# Reading a nanobody's interface with a CSD domain-containing protein, one change at a time

The target is a CSD domain-containing protein from Alphaproteobacteria, and the sequence below may be only one domain of it. The binder is a nanobody. Residues of both are numbered sequentially along the chains shown.

Target: MQENSTVQSTVEIRDGIECKVKWFNTAKGFGFVEPLDGTGDAFVHISVLQSKGLQGLPEGAPIICDLTAGARGQQVQRIHDLGPAPVLDQRDGDTELIEGIVKFFDTEKGFGFVTPDDESRDIFVHMKALEKSGLGILEATQRVRLNVTDGDKGPLAEGVELL

Starting nanobody: QVQLVESGGGLVQAGGSLRLSCAASGSSQTQMSSGWYRQAPGKQRELVAAIFEVTPVTYADSVKGRFTLSRDNAKNTVYLQMNSLKPEDTAVYYCNVSLFQYYWGQGTQVTVSS

The two are predicted to dock like this:
């Protein structure tokens, strides 16, 4: 029985591959994109984003990447293009688009609040909503548009757009 | 802070033309992607046209051949030339740009009368 094979580390670099952002977790510093050619998910580390000045990737966004294949699967080597922003889904009748001003956002605690323009109840924003929208932080006084639903403890943002 | 200033909207007769512009202020960073979306009453916001660093310009099928997207990197401005306008093009038009984050404009109304 011959098990002696020389396994060469084959780095197949595939340039300019069309992908779709699956998710990116800014707190953990990684995520995945899905190549449209059906070859399976590709890992993306935050360092690849930082070389382009990006802080996150919005779910569903088109993205053009260079991919490498390694022992642990595909990995994004480089981002060429980040496509147009995904539109916040409005087909769910339980959500409403609301504009307002960021009151504060605490990046260490992972939440903040937005004061709506009509001055109704402040809207709670969790870091997950930012990450889904491809955002890394919010700063007080920023204008935003939120996709808002009724949560157990009041209005809750499910997505965020910077205005 | 980064802000987008949209201009060029208004009322126009069918068959007419408008040119929208969107200038980004508060950053000298080159835009990675930029473009225009629109939202008609009672409808979802849809992509109209987007320009990228390396990928060819993308147009919605409903506007191909009538609209032209261009970008002036020196002025940090993206333009949408809209020709042969139809009443179906009536919508609020929103600029979107990606610097280090996505930014949206407040919207500019385009109304095409028959």
């Amino acid at each position: 029985m011959q098990e002696n094979s020389t396994v060469q580390s084959t780095v197949e670099i595939r340039d300019g591959i069309e992908c779709k952002v699956k998710w990116f977790n800014t707190a953990k510093g990684f995520g995945f994109v899905e190549p449209l050619d059906g070859t399976g998910d590709a890992f993306v580390h935050i360092s690849v984003l930082q070389s382009k000045g990006l802080q996150g990737l919005p779910e569903g966004a088109p993205i053009i990447c260079d991919l490498t294949a390694g022992a642990r699967g595909q990995q994004v080597q480089r981002i060429h293009d980040l496509g147009p922003a995904p539109v916040l889904d409005q087909r769910d009748g339980d959500t409403e688009l609301i504009e307002g001003i960021v009151k504060f956002f605490d990046t260490e605690k992972g939440f903040g609040f937005v004061t709506p323009d009509d001055e109704s109840r402040d809207i709670f924003v969790h870091m997950k909503a930012l990450e889904k929208s491809g955002l890394g932080i919010l700063e007080a006084t920023q204008r935003v548009r939120l996709n808002v639903t009724d949560g157990d403890k009041g209005p809750l943002a499910e997505g965020v757009e910077l205005l | 802070q980064v802000q987008l200033v949209e201009s060029g909207g208004g009322l126009v007769q069918a068959g007419g033309s408008l040119r929208l512009s969107c200038a980004a202020s508060g950053s000298s960073q080159t835009q990675m992607s930029s473009g225009w979306y629109r939202q008609a009453p009672g409808k979802q916001r849809e992509l109209v046209a987007a320009i990228f660093e390396v990928t060819p310009v993308t147009y919605a099928d409903s506007v191909k051949g009538r609209f032209t997207l261009s970008r002036d990197n020196a002025k940090n401005t993206v333009y949408l030339q809209m020709n042969s306008l139809k009443p179906e093009d009536t919508a609020v038009y929103y600029c979107n740009v990606s610097l280090f984050q996505y930014y949206w404009g407040q919207g500019t109304q385009v109304t095409v009368s028959s």

Every structure and every binding outcome described here was computed, not measured in a laboratory.

## CDR3 beside L54, P84 and L162

The first mutant carried L99R. In the starting design, the first reference, L99 sits in CDR3 and only grazes the target's L54. The change swaps a compact, greasy side chain for a long, positively charged one. It is predicted to impair binding severely. The model settled on no reliable placement for R99, so its new contacts cannot be read. Since L99 touched so little of the target, its greasy character may matter mostly within the binder. The reference stayed as it was.

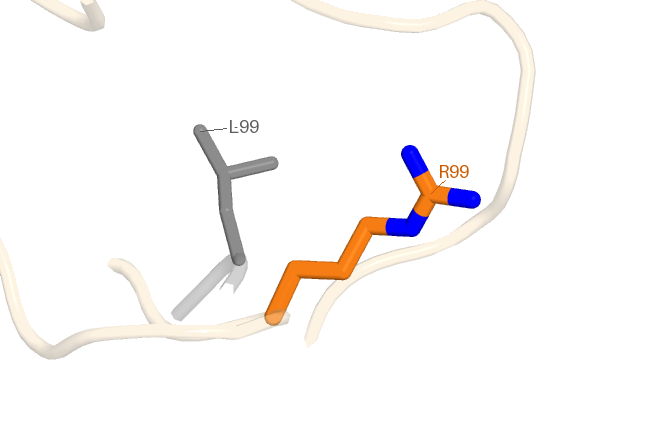
L99R in close-up, with the old side chain in gray and the new one in orange; target residues would be blue, but none is close enough to be drawn. Here and below, any dashes link polar atoms that lie close in one sampled model; a bond that most other predictions lack is treated as absent in the text.

The next mutant combined Y102V and Y103F, both in CDR3. Y102 lay against the target's P58, L82, P84 and A85, and its side chain hydrogen-bonded to the backbone of G83. Its neighbor Y103 rested on L162. Predicted affinity was far lower, and the starting design remained the reference. Neither new residue was placed with confidence. Valine is smaller than tyrosine and has no polar group to replace the lost hydrogen bond, which may have contributed, but the pair was not separated.

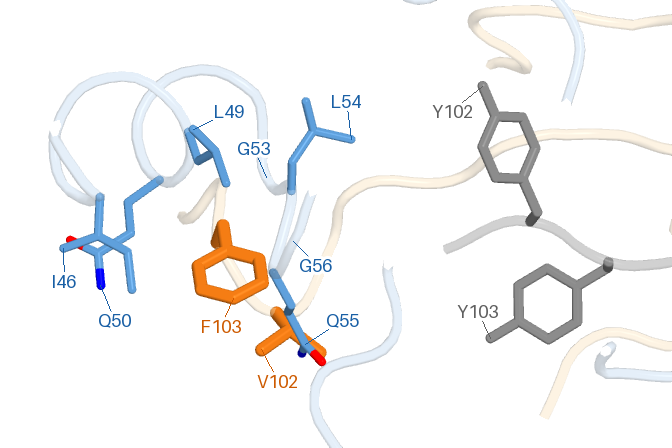
Y102V and Y103F, with the mutant laid onto the reference's pose, near the target's L49, Q50, L54 and Q55.

L99H returned to the residue that grazes L54, this time with a smaller polar ring. Predicted affinity was lower, though the drop was less severe than with arginine, and the change was not kept. H99 made no lasting contact with the target. Elsewhere, S33 came to rest against G83, while T55 lost both its backbone and its side-chain hydrogen bonds to D81. Those losses may account for part of the result; why a change at 99 should cause them is not clear from the contacts.

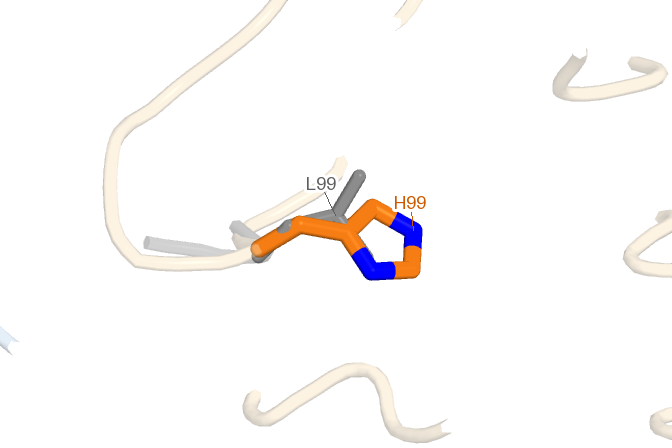
L99H in close-up, with no target residue close enough to be drawn.

## CDR2 opposite D81 and P84, with CDR3 alongside

The next mutant paired F52P in CDR2 with S98N in CDR3. F52 lay against the target's G83 and P84, while S98 brushed L54 and L82. Together the changes are predicted to improve binding, and the double mutant became the new reference. The contacts do not explain why. P52 merely grazed D81, N98 brushed the same two leucines as before, and Q39 lost its hydrogen bond to the target's Q90. Nor can the gain be assigned to either change.

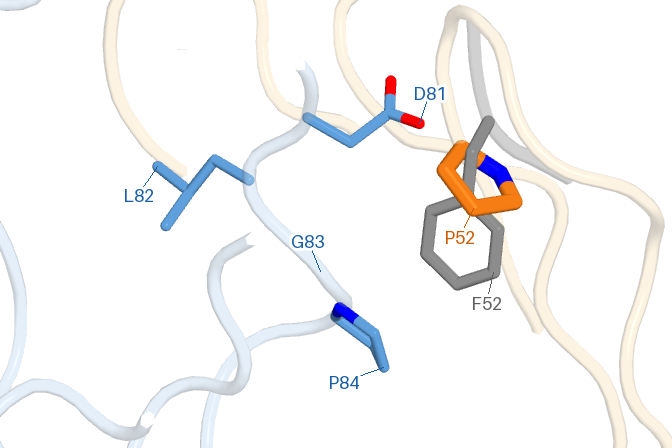
F52P in close-up, with the target's D81, L82, G83 and P84.

F100Y and Y103L were then made together in CDR3. F100 packed against G53 and paired backbone to backbone with Q55; Y103 sat on L162. The result was a lower predicted affinity, and the reference was retained. Y100 still touched G53 but lost the backbone pairing with Q55, whereas L103 still covered L162. Q39 regained its bond to Q90. The missing backbone pairing may be part of the cost, although the two changes were tested only as a pair.

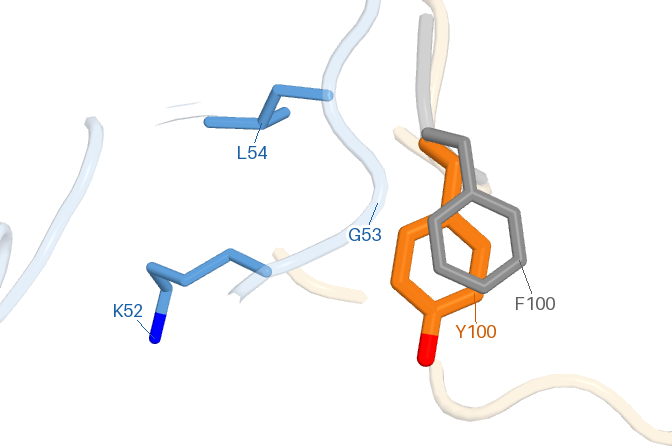
F100Y in close-up, beside the target's K52, G53 and L54.

Another CDR3 pair was N96Y with Y102G. N96 skimmed A85, and Y102 made the same broad contact with P58, L82, P84 and A85, plus its bond to the backbone of G83. Predicted affinity fell sharply, so neither change was carried forward. The model offered no dependable position for either new residue. Glycine has no side chain with which to replace tyrosine's contacts, a likely contributor, but N96Y cannot be cleared of blame.

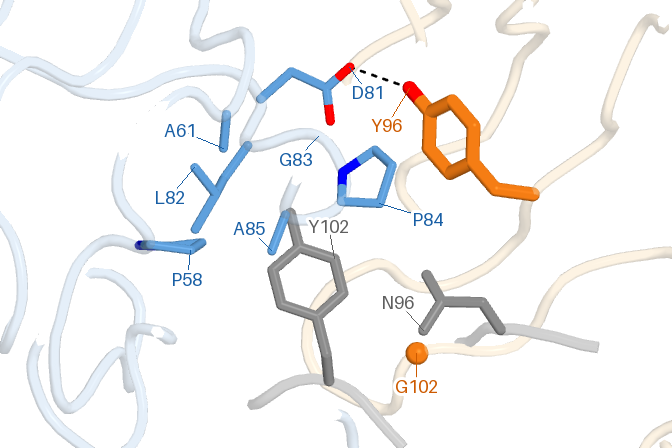
N96Y and Y102G in close-up, with the target's P58, L82, G83, P84 and A85.

L99Y tested an aromatic side chain at position 99. In the current reference, L99 had no lasting contact with the target. The change is predicted to impair binding severely, and leucine stayed. Y99 found no steady partner on the target either, so the contacts leave the loss unexplained. Arginine, histidine and tyrosine are all more polar than leucine, which fits the idea that this position wants a greasy side chain for the binder's own sake.

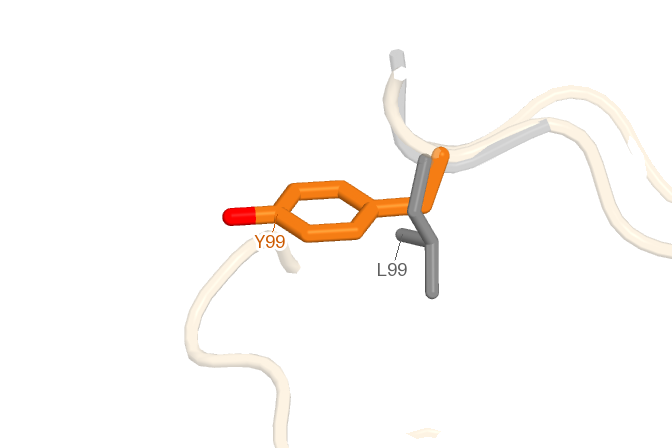
L99Y in close-up, with no target residue close enough to be drawn.

## CDR1 and CDR2 around K52, L54 and D81

The next mutant joined M32L in CDR1 to V54K in CDR2. M32 packed on the target's K52 and L54. V54 packed on D81 and gave it a backbone hydrogen bond. Predicted affinity was higher, and both changes entered the reference. L32 kept its contact with L54 but not K52. K54 kept the backbone bond and reached H80 as well as D81, despite sitting near the like-charged K52. N98 also gained contact with L82. The longer side chain's reach to H80 may help, though M32L was not tested apart from it.

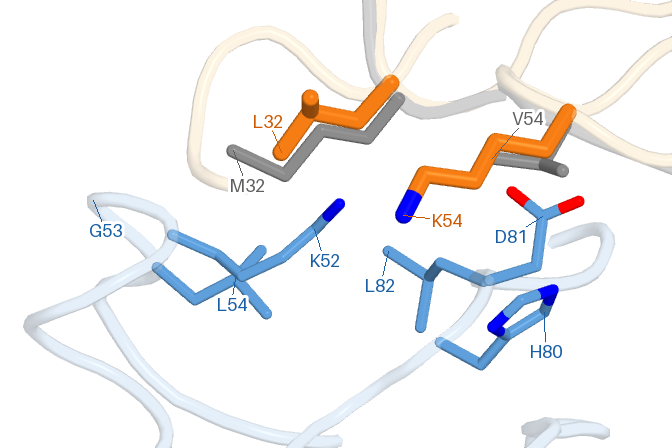
M32L and V54K in close-up, around the target's K52, L54, H80 and D81.

K54L probed the same CDR2 position by removing the positive charge and keeping a fairly long side chain. K54 lay over H80 and D81, close to K52. The change left predicted affinity about level, and K54 stayed in the reference. L54 kept the packing on H80 and D81 and the backbone bond to D81, while relieving the crowding of charge near K52. This suggests that reach matters more here than lysine's charge.

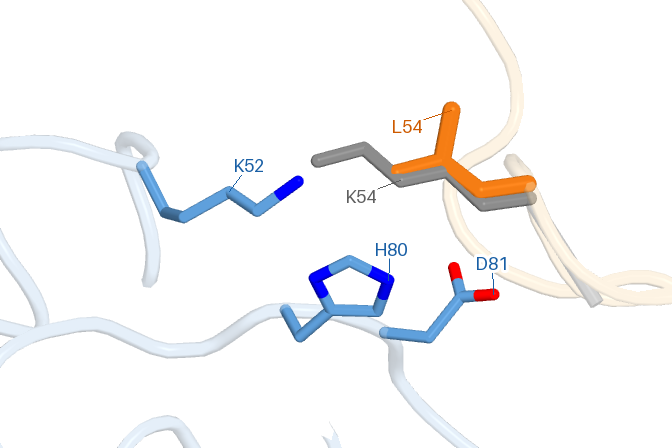
K54L in close-up, with the target's K52, H80 and D81.

P52H and T55G were combined in CDR2. P52 rested on D81, and T55 bonded to D81 through both its backbone and its side chain. Predicted affinity was far lower, and the reference did not change. H52 touched D81 and G83, but G55 had no steady contact. S33 gained a side-chain bond to the backbone of L82 and packing on G83, yet L32 left L54 and K54 no longer packed on D81. Glycine cannot supply threonine's side-chain hydrogen bond, which may explain some of the loss; this pair alone cannot settle it.

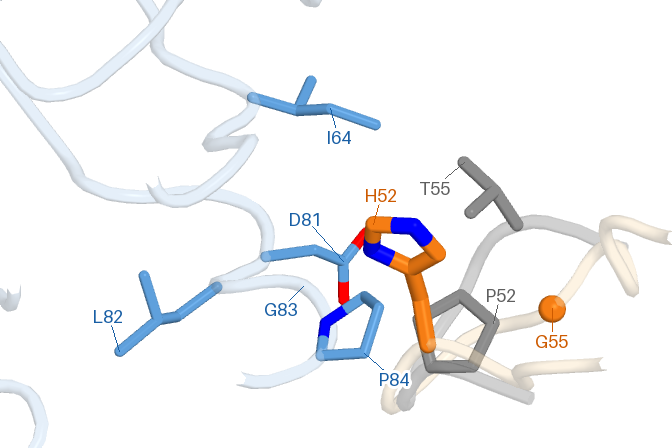
P52H and T55G in close-up, near the target's I64, D81, L82 and G83.

The next pair was K54G in CDR2 and Y102R in CDR3. K54 covered H80 and D81; Y102 spanned P58, L82, P84 and A85 and bonded to the backbone of G83. The two changes are predicted to impair binding severely, and the reference held. No trustworthy contacts could be read for G54 or R102. Arginine brings charge in place of an aromatic ring against a largely nonpolar surface, a plausible problem, but glycine also strips away the reach of K54.

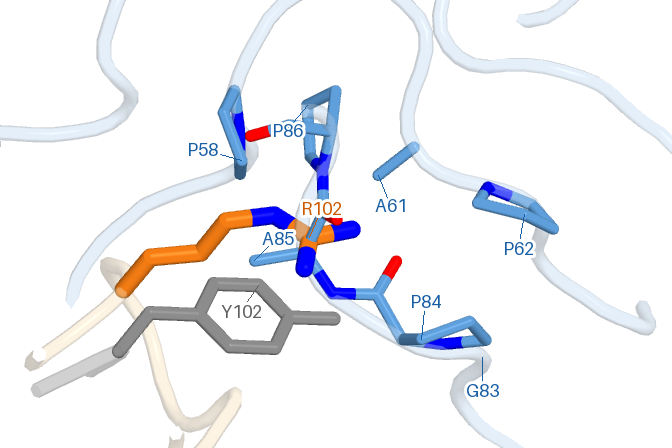
Y102R, with the mutant laid onto the reference's pose, near the target's P58, G83, P84 and A85.

## From D81 across to Q55 and L162

P52H appeared again, now with F100Q in CDR3. P52 packed on D81; F100 lay on G53 and paired through its backbone with Q55. Predicted affinity was essentially unchanged, so the reference was kept. H52 bonded to the backbone of L82 and packed on G83 and P84. Q100 kept the backbone pairing and added a side-chain hydrogen bond to Q55. Against this, Y37 and A50 lost contact with P84, and K54 with D81. The gains and losses may roughly cancel.

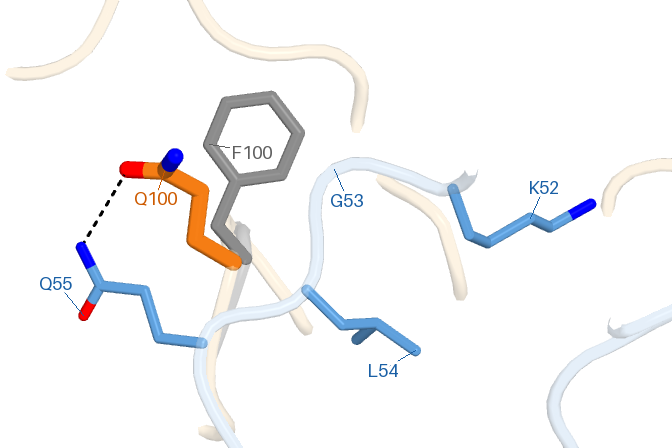
F100Q in close-up, with the target's K52, G53, L54 and Q55.

P52F, which restored the starting residue in CDR2, was combined with Y103P in CDR3. P52 touched D81, and Y103 packed on L162. Predicted affinity dropped severely, and both changes were discarded. Neither residue could be placed reliably. Phenylalanine had been accommodated at 52 in the starting design, so suspicion falls more on replacing the aromatic Y103 with the smaller proline, but the test does not isolate it.

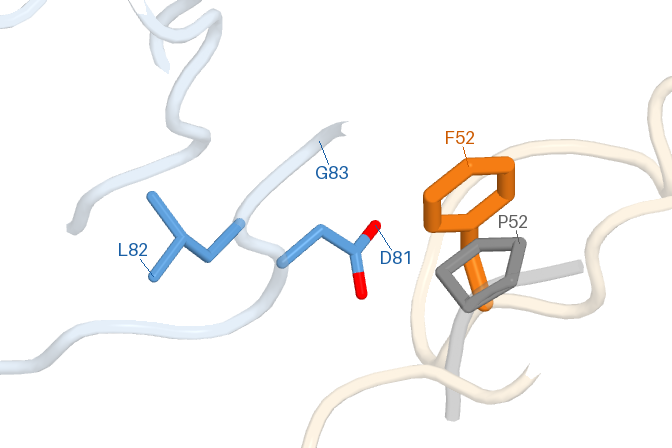
P52F in close-up, with the target's D81, L82 and G83.

## Around P84, A85 and Q55

Y102N changed the central CDR3 tyrosine alone. Y102 packed on P58, L82, P84 and A85 and bonded to the backbone of G83. The change is predicted to impair binding severely, and Y102 was retained. The whole pose shifted. N102 bonded to the backbone of A85 and V87 and packed on P86 and V87, while S33, N96 and N98 lost contacts with G83, A85 and L82. A small polar side chain probably cannot replace tyrosine's broad aromatic surface, even when it finds new hydrogen bonds.

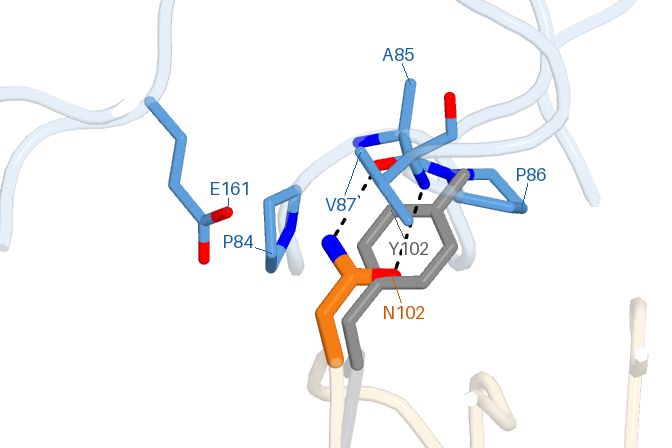
Y102N, with the old binder laid onto the new pose, near the target's P84, A85, P86 and V87.

A50P altered a small CDR2 residue that packed on P84. Predicted affinity was far lower, and alanine stayed in the reference. The pose moved, leaving P50 without a steady contact. E53 lost its salt bridge with K52 and its backbone hydrogen bond to D81. Losing that charge pairing is a likely part of the penalty.

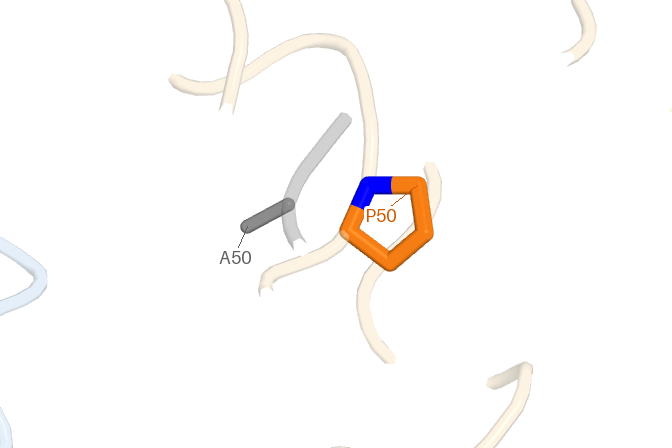
A50P, with the old binder laid onto the new pose and no target residue close enough to be drawn.

F100T replaced the CDR3 phenylalanine that lay on G53 and paired with Q55 through its backbone. It produced no clear shift in predicted affinity, and F100 was kept. T100 preserved both contacts and added a side-chain hydrogen bond to Q55. L32 also touched K52, and T55 packed on D81. The new polar contact may make up for the lost aromatic surface.

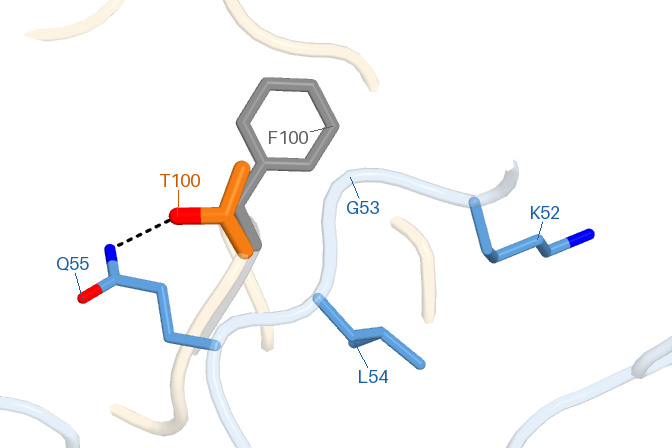
F100T in close-up, with the target's K52, G53, L54 and Q55.

N96L addressed the CDR3 asparagine whose side chain hydrogen-bonded to the backbone of A85. Predicted affinity was about the same, and N96 remained. L96 packed on P84 instead. R45 gained a bond to the backbone of L88, and Q44 and T55 touched D89 and I64; L32, S33 and Y37 lost contacts with L54, G83 and P84. Greasy packing seems to have stood in for the polar contact.

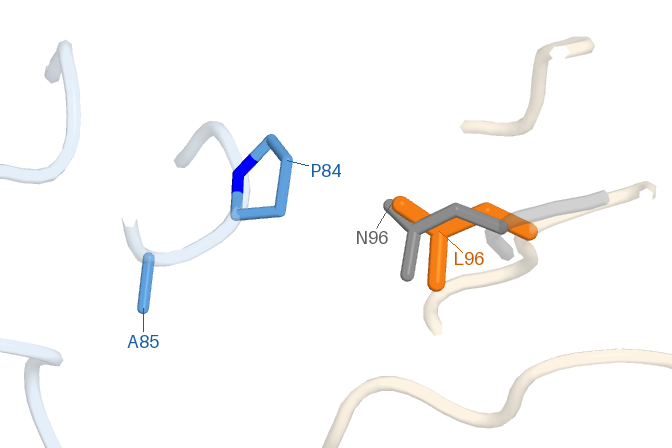
N96L in close-up, with the target's P84 and A85.

S33W put a large aromatic residue into CDR1, where S33 had hydrogen-bonded to the backbone of G83. The change is predicted to improve binding, and it joined the reference. W33 packed on G83 and P84. T55 gained packing on D81, and F100 on Q55 and I137, while Y37 lost its contacts with P84 and A85, and A50 its contact with P84. Tryptophan's broad nonpolar surface probably suits this proline better than serine's small polar one.

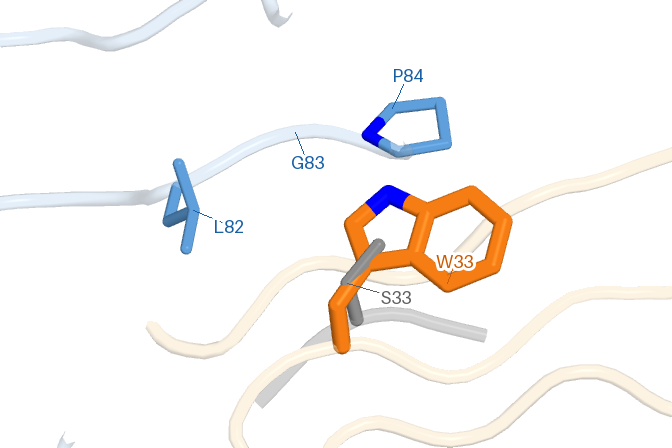
S33W in close-up, with the target's L82, G83 and P84.

The S33W mutant is the overall best. It carries M32L, S33W, F52P, V54K and S98N, and its predicted affinity is far higher than that of the starting design.

Final nanobody: QVQLVESGGGLVQAGGSLRLSCAASGSSQTQLWSGWYRQAPGKQRELVAAIPEKTPVTYADSVKGRFTLSRDNAKNTVYLQMNSLKPEDTAVYYCNVNLFQYYWGQGTQVTVSS

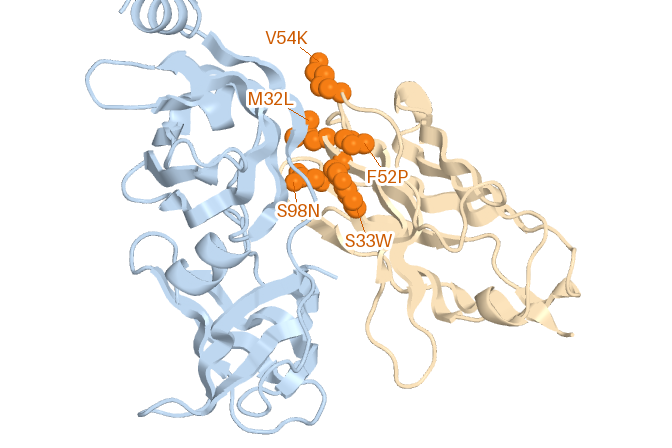
The whole final complex, with the target in pale blue, the binder in pale orange and the side chains that differ from the start as orange spheres.

## What this target wants from a binder

The predictions favor a broad aromatic surface over the target's P58 and P84. Y102 is the clearest requirement: asparagine alone was very damaging, and valine, glycine and arginine each appeared in poorly predicted pairs. W33 adds aromatic cover on G83 and P84. At Y103, keep contact with L162; its replacements fared badly, but always alongside another change.

Around K52 and D81, polar and charged partners suit the surface. E53 forms a salt bridge with K52, and T55 hydrogen-bonds to D81, so both are worth keeping, although T55G was tested only with P52H. Position 54 favors a side chain long enough to reach H80 and D81; lysine and leucine were predicted to be about equal. Proline at 52 belongs to the best design, but its own contribution was never isolated.

Some positions are more forgiving. F100 can give way to threonine, apparently because the backbone pairing with Q55 survives, and N96 can become leucine. L99 is different: keep it greasy, and avoid arginine, histidine and tyrosine, even though it hardly touches the target. Avoid proline at A50 too, where the predicted pose shifted and the E53 contacts were lost.

At the far edge, the final model also shows R45 in a salt bridge with E161, Q101 bonding to the backbone of G136 and I137, and W104 packing on V87, E161 and L163. None of these was varied, so they are sensible to preserve rather than proven essential.